# Substitutions in a minibinder against a beetle ecdysteroid UDP-glucosyltransferase

The target was ecdysteroid UDP-glucosyltransferase from *Henosepilachna vigintioctopunctata*, in a sequence that may represent one domain of the protein. The site comprised largely hydrophobic β-strands and the neighbouring helices and loops.

Target sequence: MRGATAIKSFIFLVCFIKTCYNARILASIPTSSYSHQVTFRPIWKELAKRGHEIVLMTTDPMEDTENIKQIDMSFSYDIMKKEKYDELVTRKNADPFKVMEKVVAILKKTYFEQLRHPEVQAMIHNKSEQFDLLMIEVVFPIHLGLVERFKAPLIGLSSLDVTNRVHNALGNDAHPVLHPDSSMELIFIH

Starting minibinder, 65 residues: MKKYKVVRIPGPDLELDIIFPLDSSKKVPKAILEILEIIKEFDGSNDKNMIKLIKELRKLIKEKE

Modelled complex:
């Protein structure tokens, strides 16, 4: 009986220590590219090995891994196929402005549909859900809407100048122009 | 305190823009430090901003004890 009580106390202590030191992380890497997605996998796997919890929104799920919950965004490839993205980007003699406008629209559609995923919506509407850290790829600012819901510190995965735009938005906690009628898109435009 | 730390460092395929409030709980700078350690181990980076941020995070973690 004394050994069973000691085992319960040890298990409780280990669980309490993990809760105090390990972070719960939401990671969103929306770009539909296998070669892009796999470059982050060492980070996910090592963080999980260290006891961190990760909820990963990915277009290319990896093998089931302890402490990593994957939300499968591979339907994004189907959207690009349906919109004939490959045909659009290889078309000869096309107006570059019209091609770019359509490319942007297709990619933005994949980002919006990822936020509409049932598991993502369930997570957003679960009042008990919280994260210690957000890791968000920000080609378009659409997934930064997750920052508004979870209000957690952010690691942005970005092209040039996105850090400066996000820093300017966050550096002034009462900047009316950034937030009057804003979505996260306004932060990245300026 | 509503001060933020903002640092750009090298990442796996894109650069990482690290943005966190200085008054964050200890979990945040600890998780960020571990991410930097993982990137440094796999990429072998000697990036000046990364090294400086690692030192600052260690100091910040100590102050939150």
């Amino acid at each position: 009986m004394r050994g069973a009580t000691a085992i319960k106390s040890f298990i409780f202590l280990v669980c309490f220590i993990k809760t105090c030191y390990n972070a719960r992380i939401l990671a969103s890497i929306p770009t539909s590219s296998y070669s892009h997605q796999v470059t982050f996998r060492p980070i996910w796997k090592e963080l999980a090995k260290r006891g961190h919890e990760i909820v990963l929104m990915t277009t290319d799920p990896m093998e089931d891994t302890e402490n990593i919950k994957q939300i499968d965004m591979s339907f994004s490839y189907d959207i690009m196929k349906k919109e004939k993205y490959d045909e659009l980007v290889t078309r000869k003699n096309a107006d570059p402005f019209k091609v770019m406008e359509k490319v942007v629209a297709i990619l933005k559609k994949t980002y919006f549909e990822q936020l509409r995923h049932p598991e993502v919506q369930a997570m957003i509407h679960n009042k008990s859900e919280q994260f210690d850290l957000l890791m968000i790829e920000v080609v378009f600012p659409i997934h930064l809407g997750l920052v508004e819901r979870f209000k957690a510190p952010l690691i942005g995965l970005s092209s040039l100048d996105v850090t400066n735009r996000v820093h300017n938005a966050l550096g002034n906690d009462a900047h009316p122009v950034l937030h009057p009628d804003s979505s996260m898109e306004l932060i990245f435009i300026h | 305190m509503k001060k933020y730390k903002v640092v750009r460092i090298p990442g796996p395929d894109l650069e990482l823009d690290i943005i966190f409030p200085l008054d964050s709980s200890k979990k945040v700078p600890k998780a960020i430090l571990e991410i930097l350690e993982i990137i440094k181990e796999f990429d072998g980076s000697n990036d000046k901003n990364m090294i400086k941020l690692i030192k600052e995070l260690r100091k910040l973690i100590k102050e939150k004890e």

All structures and binding outcomes described here were computed, not measured. Target residues are marked as such; all others belong to the binder.

In the starting model, the binder's second strand paired with target L154, G156 and S158 through backbone hydrogen bonds. Its first helix laid hydrophobic side chains against target I43, L47, L133 and M135, with charged residues along the rim.

## Trial 1. I19F+E37Q+I38L

I19F+E37Q+I38L came out far behind the starting design in the prediction. I19 had paired with the backbone of target L154, E37 had formed a salt bridge with target R50, and I38 had rested on target I43, E46 and L47. The variant could not be placed reliably. Losing the charge or reshaping either hydrophobic side chain could have been responsible.

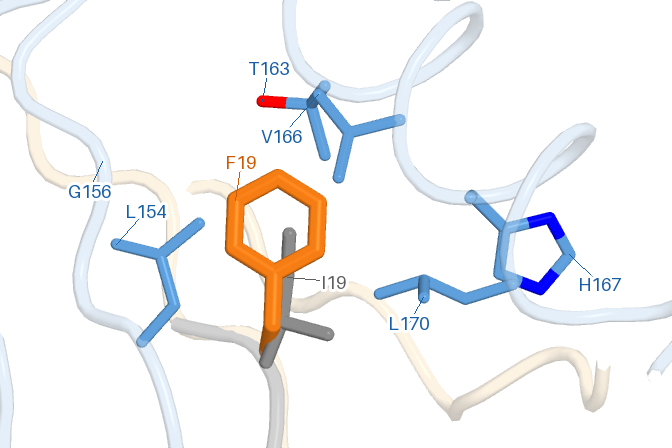
I19F overlaid on the earlier pose, with the old side chain gray, the new one orange, and target residues including L154, V166 and L170 blue. These views use one predicted model apiece and draw its polar contacts as dashes; the text goes by what most predictions agree on, which may be fewer bonds.

## Trial 2. F20W+E34I+F42Y

F20W+E34I+F42Y was predicted to be strongly deleterious. F20 and F42 had lain against target P153 and P42, respectively, while E34 had hydrogen-bonded to target H52. Isoleucine cannot supply that bond, and the larger aromatics may have fitted poorly, but no dependable pose emerged to distinguish these explanations.

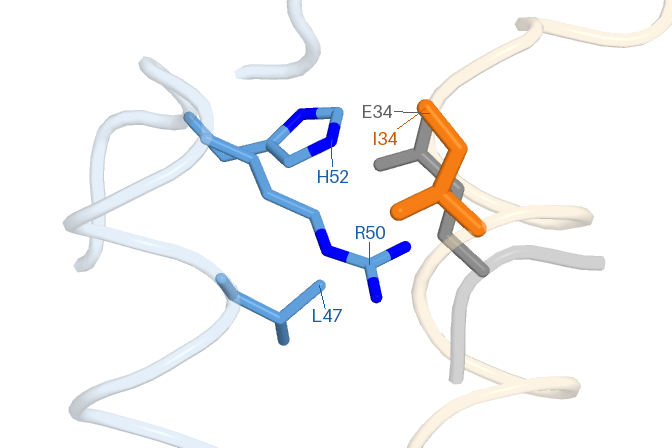
E34I overlaid on the earlier pose, beside target L47, R50 and H52.

## Trial 3. L14F+E37N

By the score, L14F+E37N was far inferior to the starting design. L14 had sat among target H36, E137, L157 and S158, where a rigid ring may have been too bulky. Asparagine, shorter and neutral, could not reproduce the salt bridge from E37 to target R50. The variant's placement was uncertain.

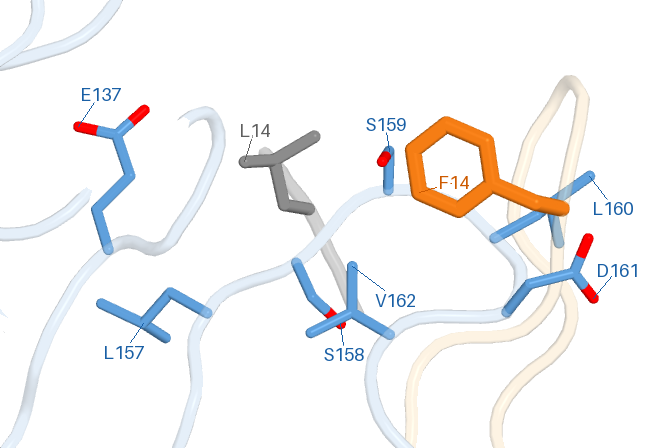
L14F overlaid on the earlier pose, near target E137, L157 and S158.

## Trial 4. E15D+I19L

The pair E15D+I19L fell far behind in the prediction. Both positions had contributed backbone hydrogen bonds, E15 to target S158 and I19 to target L154, and the variant had no convincing pose. Aspartate and leucine each favor β-structure less than the residue they replaced, so these conservative substitutions may have destabilized the pairing strand.

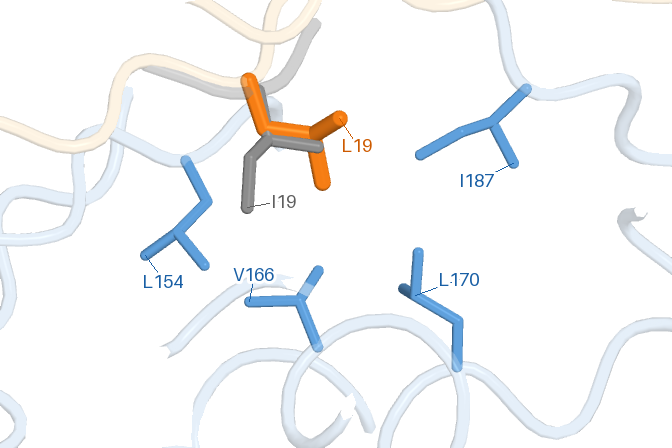
I19L with target L154, V166, L170 and I187.

## Trial 5. D17P+S24L+K26R

The prediction rated D17P+S24L+K26R strongly deleterious. D17 had paired with the backbone of target G156 and hydrogen-bonded to target S158 and T163, whereas S24 and K26 had only grazed the target. No reliable complex was obtained. Proline lacks the amide hydrogen needed for strand pairing, making D17P the likeliest cause, although it was not tested alone.

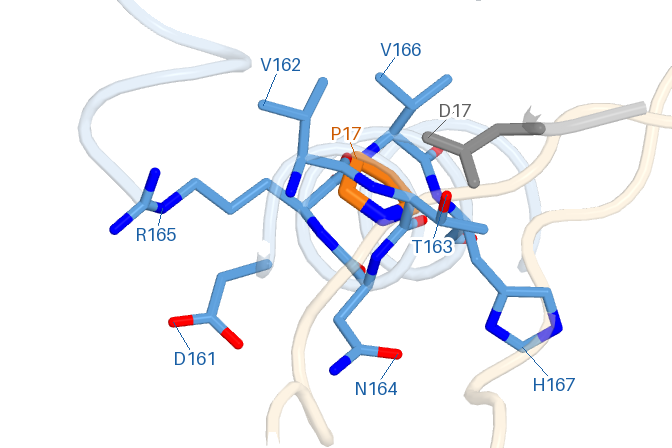
D17P overlaid on the earlier pose, beside target D161 through H167.

## Trial 6. F20Y

F20Y alone was far inferior by the score, and the starting design remained the current lead. F20 had rested against target P153, but tyrosine kept no consistent contact. The added hydroxyl may have been costly to bury, either at the interface or within the binder.

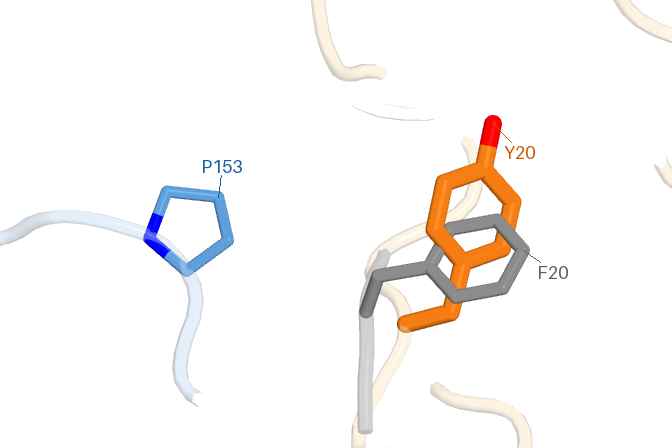
F20Y with target P153.

## Trial 7. E15T+E41D

E15T+E41D was predicted to be beneficial and became the current lead. T15 preserved the backbone hydrogen bond with target S158, while position 41 had no lasting target contact before or after. The binder shifted: L14 reached target F40, K26 packed against and hydrogen-bonded to target Y21, and P12 left target T39, F40 and I43. Threonine's β-branched side chain may have stabilized the strand, but its contribution could not be separated from that of E41D.

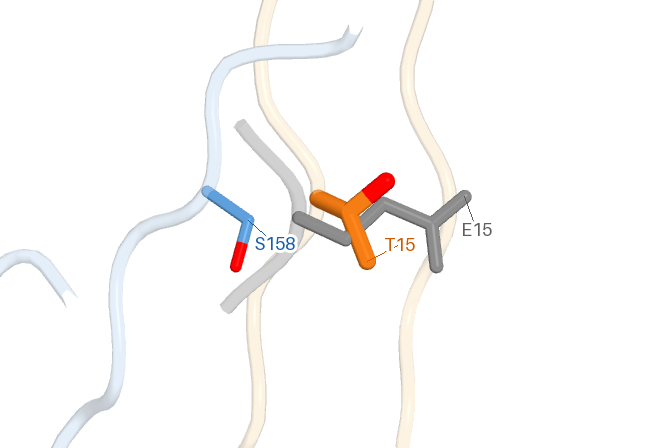
E15T beside target S158, with the previous binder overlaid on the new pose.

## Trial 8. L16Y+I18R

Against the current lead, L16Y+I18R came out far behind in the prediction. L16 had lightly touched target I155, G156 and L157, and I18 had packed against target I155. The variant could not be positioned with confidence, plausibly because a bulky phenol and a charged group suited this nonpolar surface poorly.

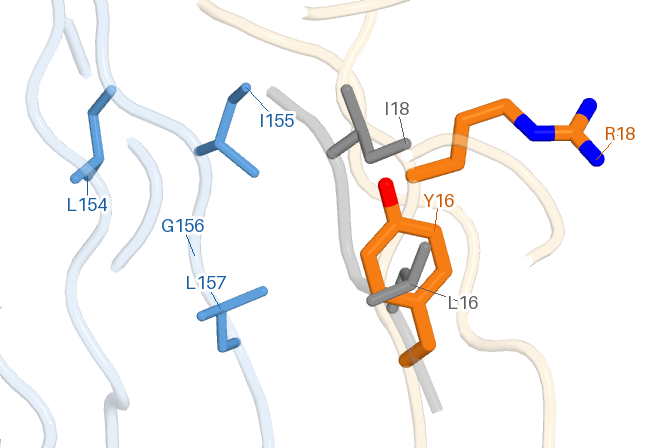
L16Y+I18R along target L154, I155, G156 and L157.

## Trial 9. K26I+V28T+I35T

K26I+V28T+I35T was inferior by the score and was not retained. I26 lost the lysine's hydrogen bond and packing with target Y21. T28 met target A23 and D132 in place of target P153, and T35 kept target M135 and I155 but lost target L47. Elsewhere, I32 exchanged target I155 for P153, and I19 gained packing against target L154. Leaving target Y21 may have mattered, but no substitution was isolated.

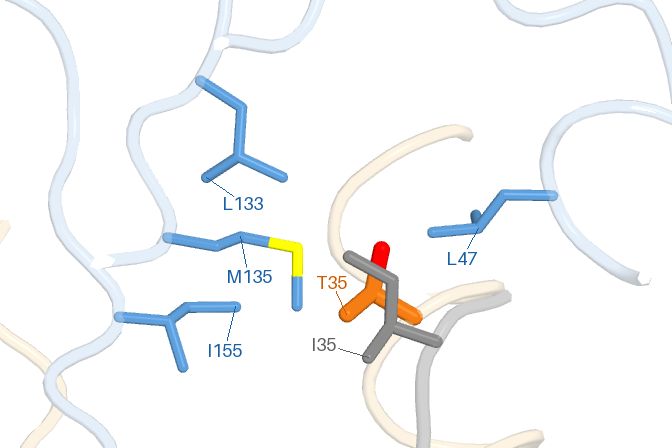
I35T among target L47, L133, M135 and I155.

## Trial 10. L16K+I39V

A strongly deleterious effect was predicted for L16K+I39V. L16 had bordered target I155 and L157, and I39 had rested on target I43. Lysine probably brought a charge into hydrophobic surroundings while valine reduced the packing, although the variant gave no trustworthy pose to confirm this.

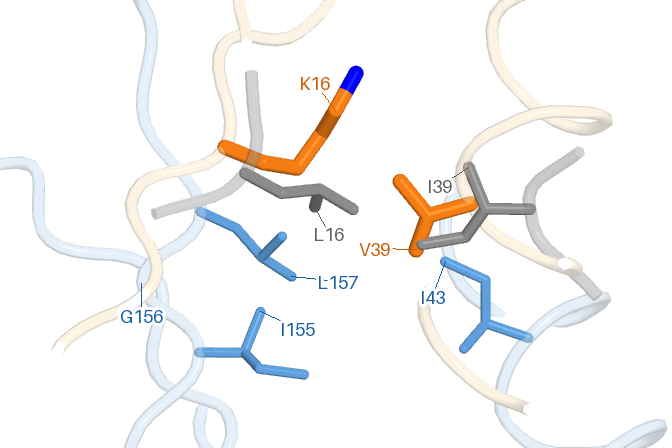
L16K+I39V with target I43, I155, G156 and L157.

## Trial 11. R8K+I19A+F42W

R8K+I19A+F42W finished far behind in the prediction. K8 replaced the arginine's packing against target L178 with a salt bridge to target D161, A19 kept the backbone bond to target L154, and W42 touched target I43 as well as target P42. However, the binder moved, and K26 lost its hold on target Y21. That loss, or alanine's smaller hydrophobic surface and weaker strand preference, may have outweighed the new contacts.

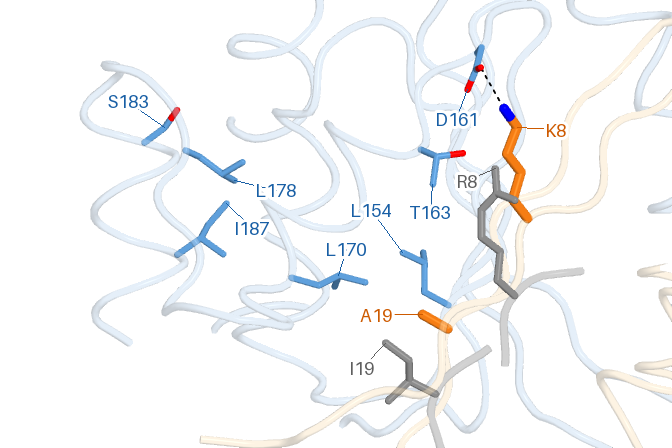
R8K+I19A with target residues including L154, D161 and L178.

## Trial 12. K27P

The single substitution K27P was far inferior by the score. K27, in the first helix, had lain against target C20 and Y21, and the variant had no well-defined placement. Proline removed the long side chain and may also have distorted the helix.

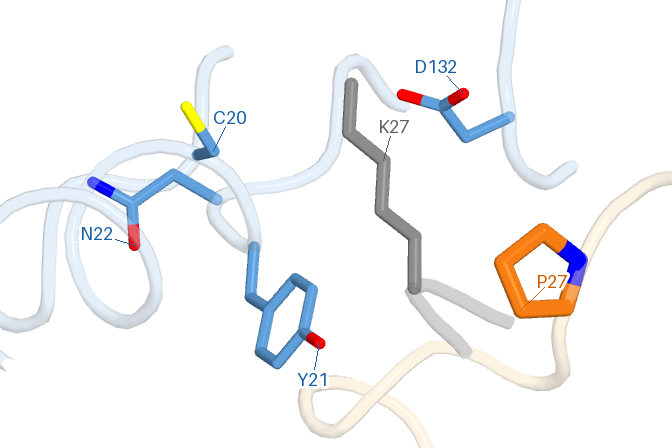
K27P overlaid on the earlier pose, near target C20, Y21, N22 and D132.

## Trial 13. E34D

E34D came out ahead in the prediction and was carried forward. D34 retained the hydrogen bond to target H52 and added packing and a salt bridge with target R50, although K30 lost contact with target Y21. Shortening the side chain by one methylene apparently placed the carboxylate where it could engage both partners.

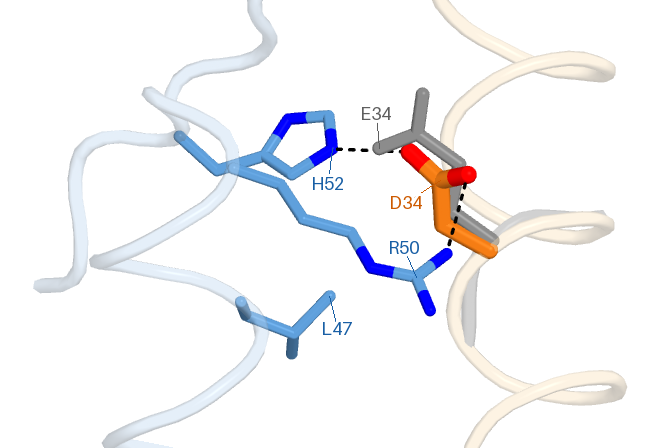
E34D with target L47, R50 and H52.

## Trial 14. Y4W+K27P

Y4W+K27P was predicted to be strongly deleterious. In the current lead, K27 had hydrogen-bonded to the backbone of target T19 and packed along target C20, Y21 and N22; P27 made no persistent contact. The binder shifted, position 4 moved from target I189 to V147, and F20 left target P153. Given trial 12, the proline was probably sufficient to explain the result.

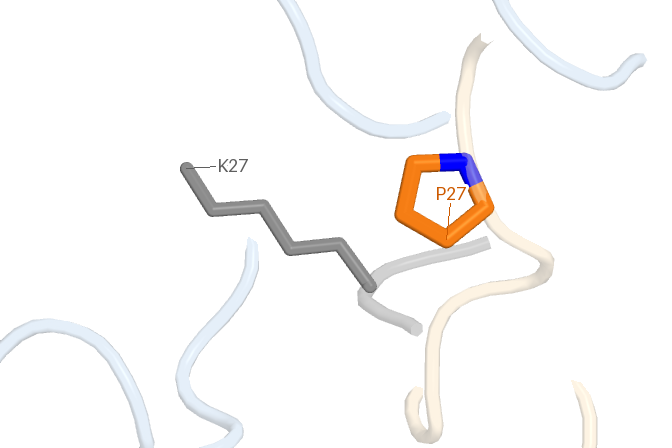
K27P with the previous binder overlaid on the new pose and no target residue near enough to draw.

## Trial 15. K27P+V28T

By the score, K27P+V28T was far inferior to the current lead. P27 touched target N22, A23 and D132 but lost target T19, C20 and Y21. T28 hydrogen-bonded to the backbone of target D132 and packed against target L133 and P153. These contacts apparently could not offset wider disruption: F20 left target P153, K26 left target Y21, and K30 approached the like charge of target R50.

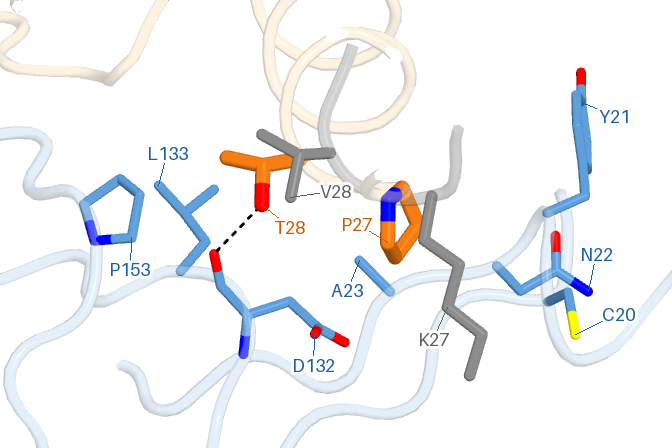
K27P+V28T with target residues including Y21, N22, D132 and P153.

## Trial 16. K27P

K27P, now tested alone in the design carrying E34D, came out far behind in the prediction. The contacts with target T19 through N22 disappeared and the binder shifted. F20 and V28 both left target P153, and K26 left target Y21, although L16 and I19 gained packing against target L157 and L154, respectively. The proline's effect thus appeared to extend well beyond its own position.

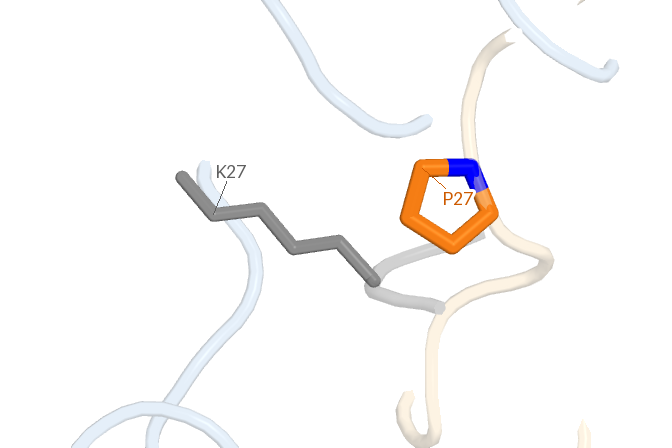
K27P with the earlier binder superimposed on the new pose, where no target residue lies close enough to show.

## Trial 17. M1S+I18V+I35T

M1S+I18V+I35T was predicted to be beneficial and became the current lead. S1 gave up the methionine's contact with target F188, V18 stayed against target I155, and T35 kept target M135 and I155 while losing target L47. K27 exchanged its hydrogen bond to target T19 for packing against target D132, and E65 gained a hydrogen bond to target Y21. These contacts did not clearly explain the gain. I35T had also appeared in the inferior variant of trial 9, so its own effect remained unresolved.

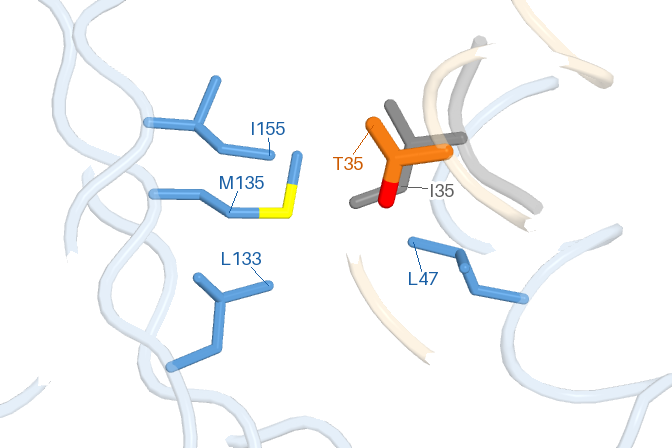
I35T beside target L47, L133, M135 and I155.

## The final design

The best design overall came from trial 17 and was far superior to the start by the score. It carried M1S+E15T+I18V+E34D+I35T+E41D, and its interface was predicted with confidence.

Final sequence: SKKYKVVRIPGPDLTLDVIFPLDSSKKVPKAILDTLEIIKDFDGSNDKNMIKLIKELRKLIKEKE

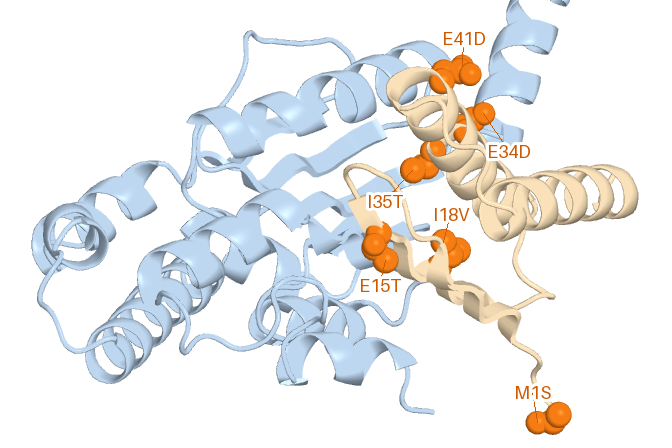
The final complex, with the target pale blue, the binder pale orange, and side chains that differ from the start as orange spheres.

## What the target wanted from a binder

The predictions favored a binder strand paired through positions 15, 17 and 19 with target S158, G156 and L154. The best design had β-branched residues at 15, 18 and 19, leucines at 14 and 16, and phenylalanine at 20 against target P153.

Along the helix, they favored lysines at 26 and 27 beside target Y21, and hydrophobic residues at 28, 32, 38, 39 and 42 over the surface running from target P153 to target P42. Threonine was accommodated at 35. Aspartate at 34, reaching target R50 and H52, was the only predicted gain traced to a single substitution, and glutamate at 37 also paired with target R50.

The clearest substitutions to avoid were K27P and F20Y, each predicted to be strongly deleterious alone. Less certainly, because they were tested only in combinations, the predictions disfavored proline or other weaker strand formers in the pairing strand, positive charges at 16 or 18, larger aromatics at 14, 16, 19, 20 or 42, and loss of the acid at 34 or 37.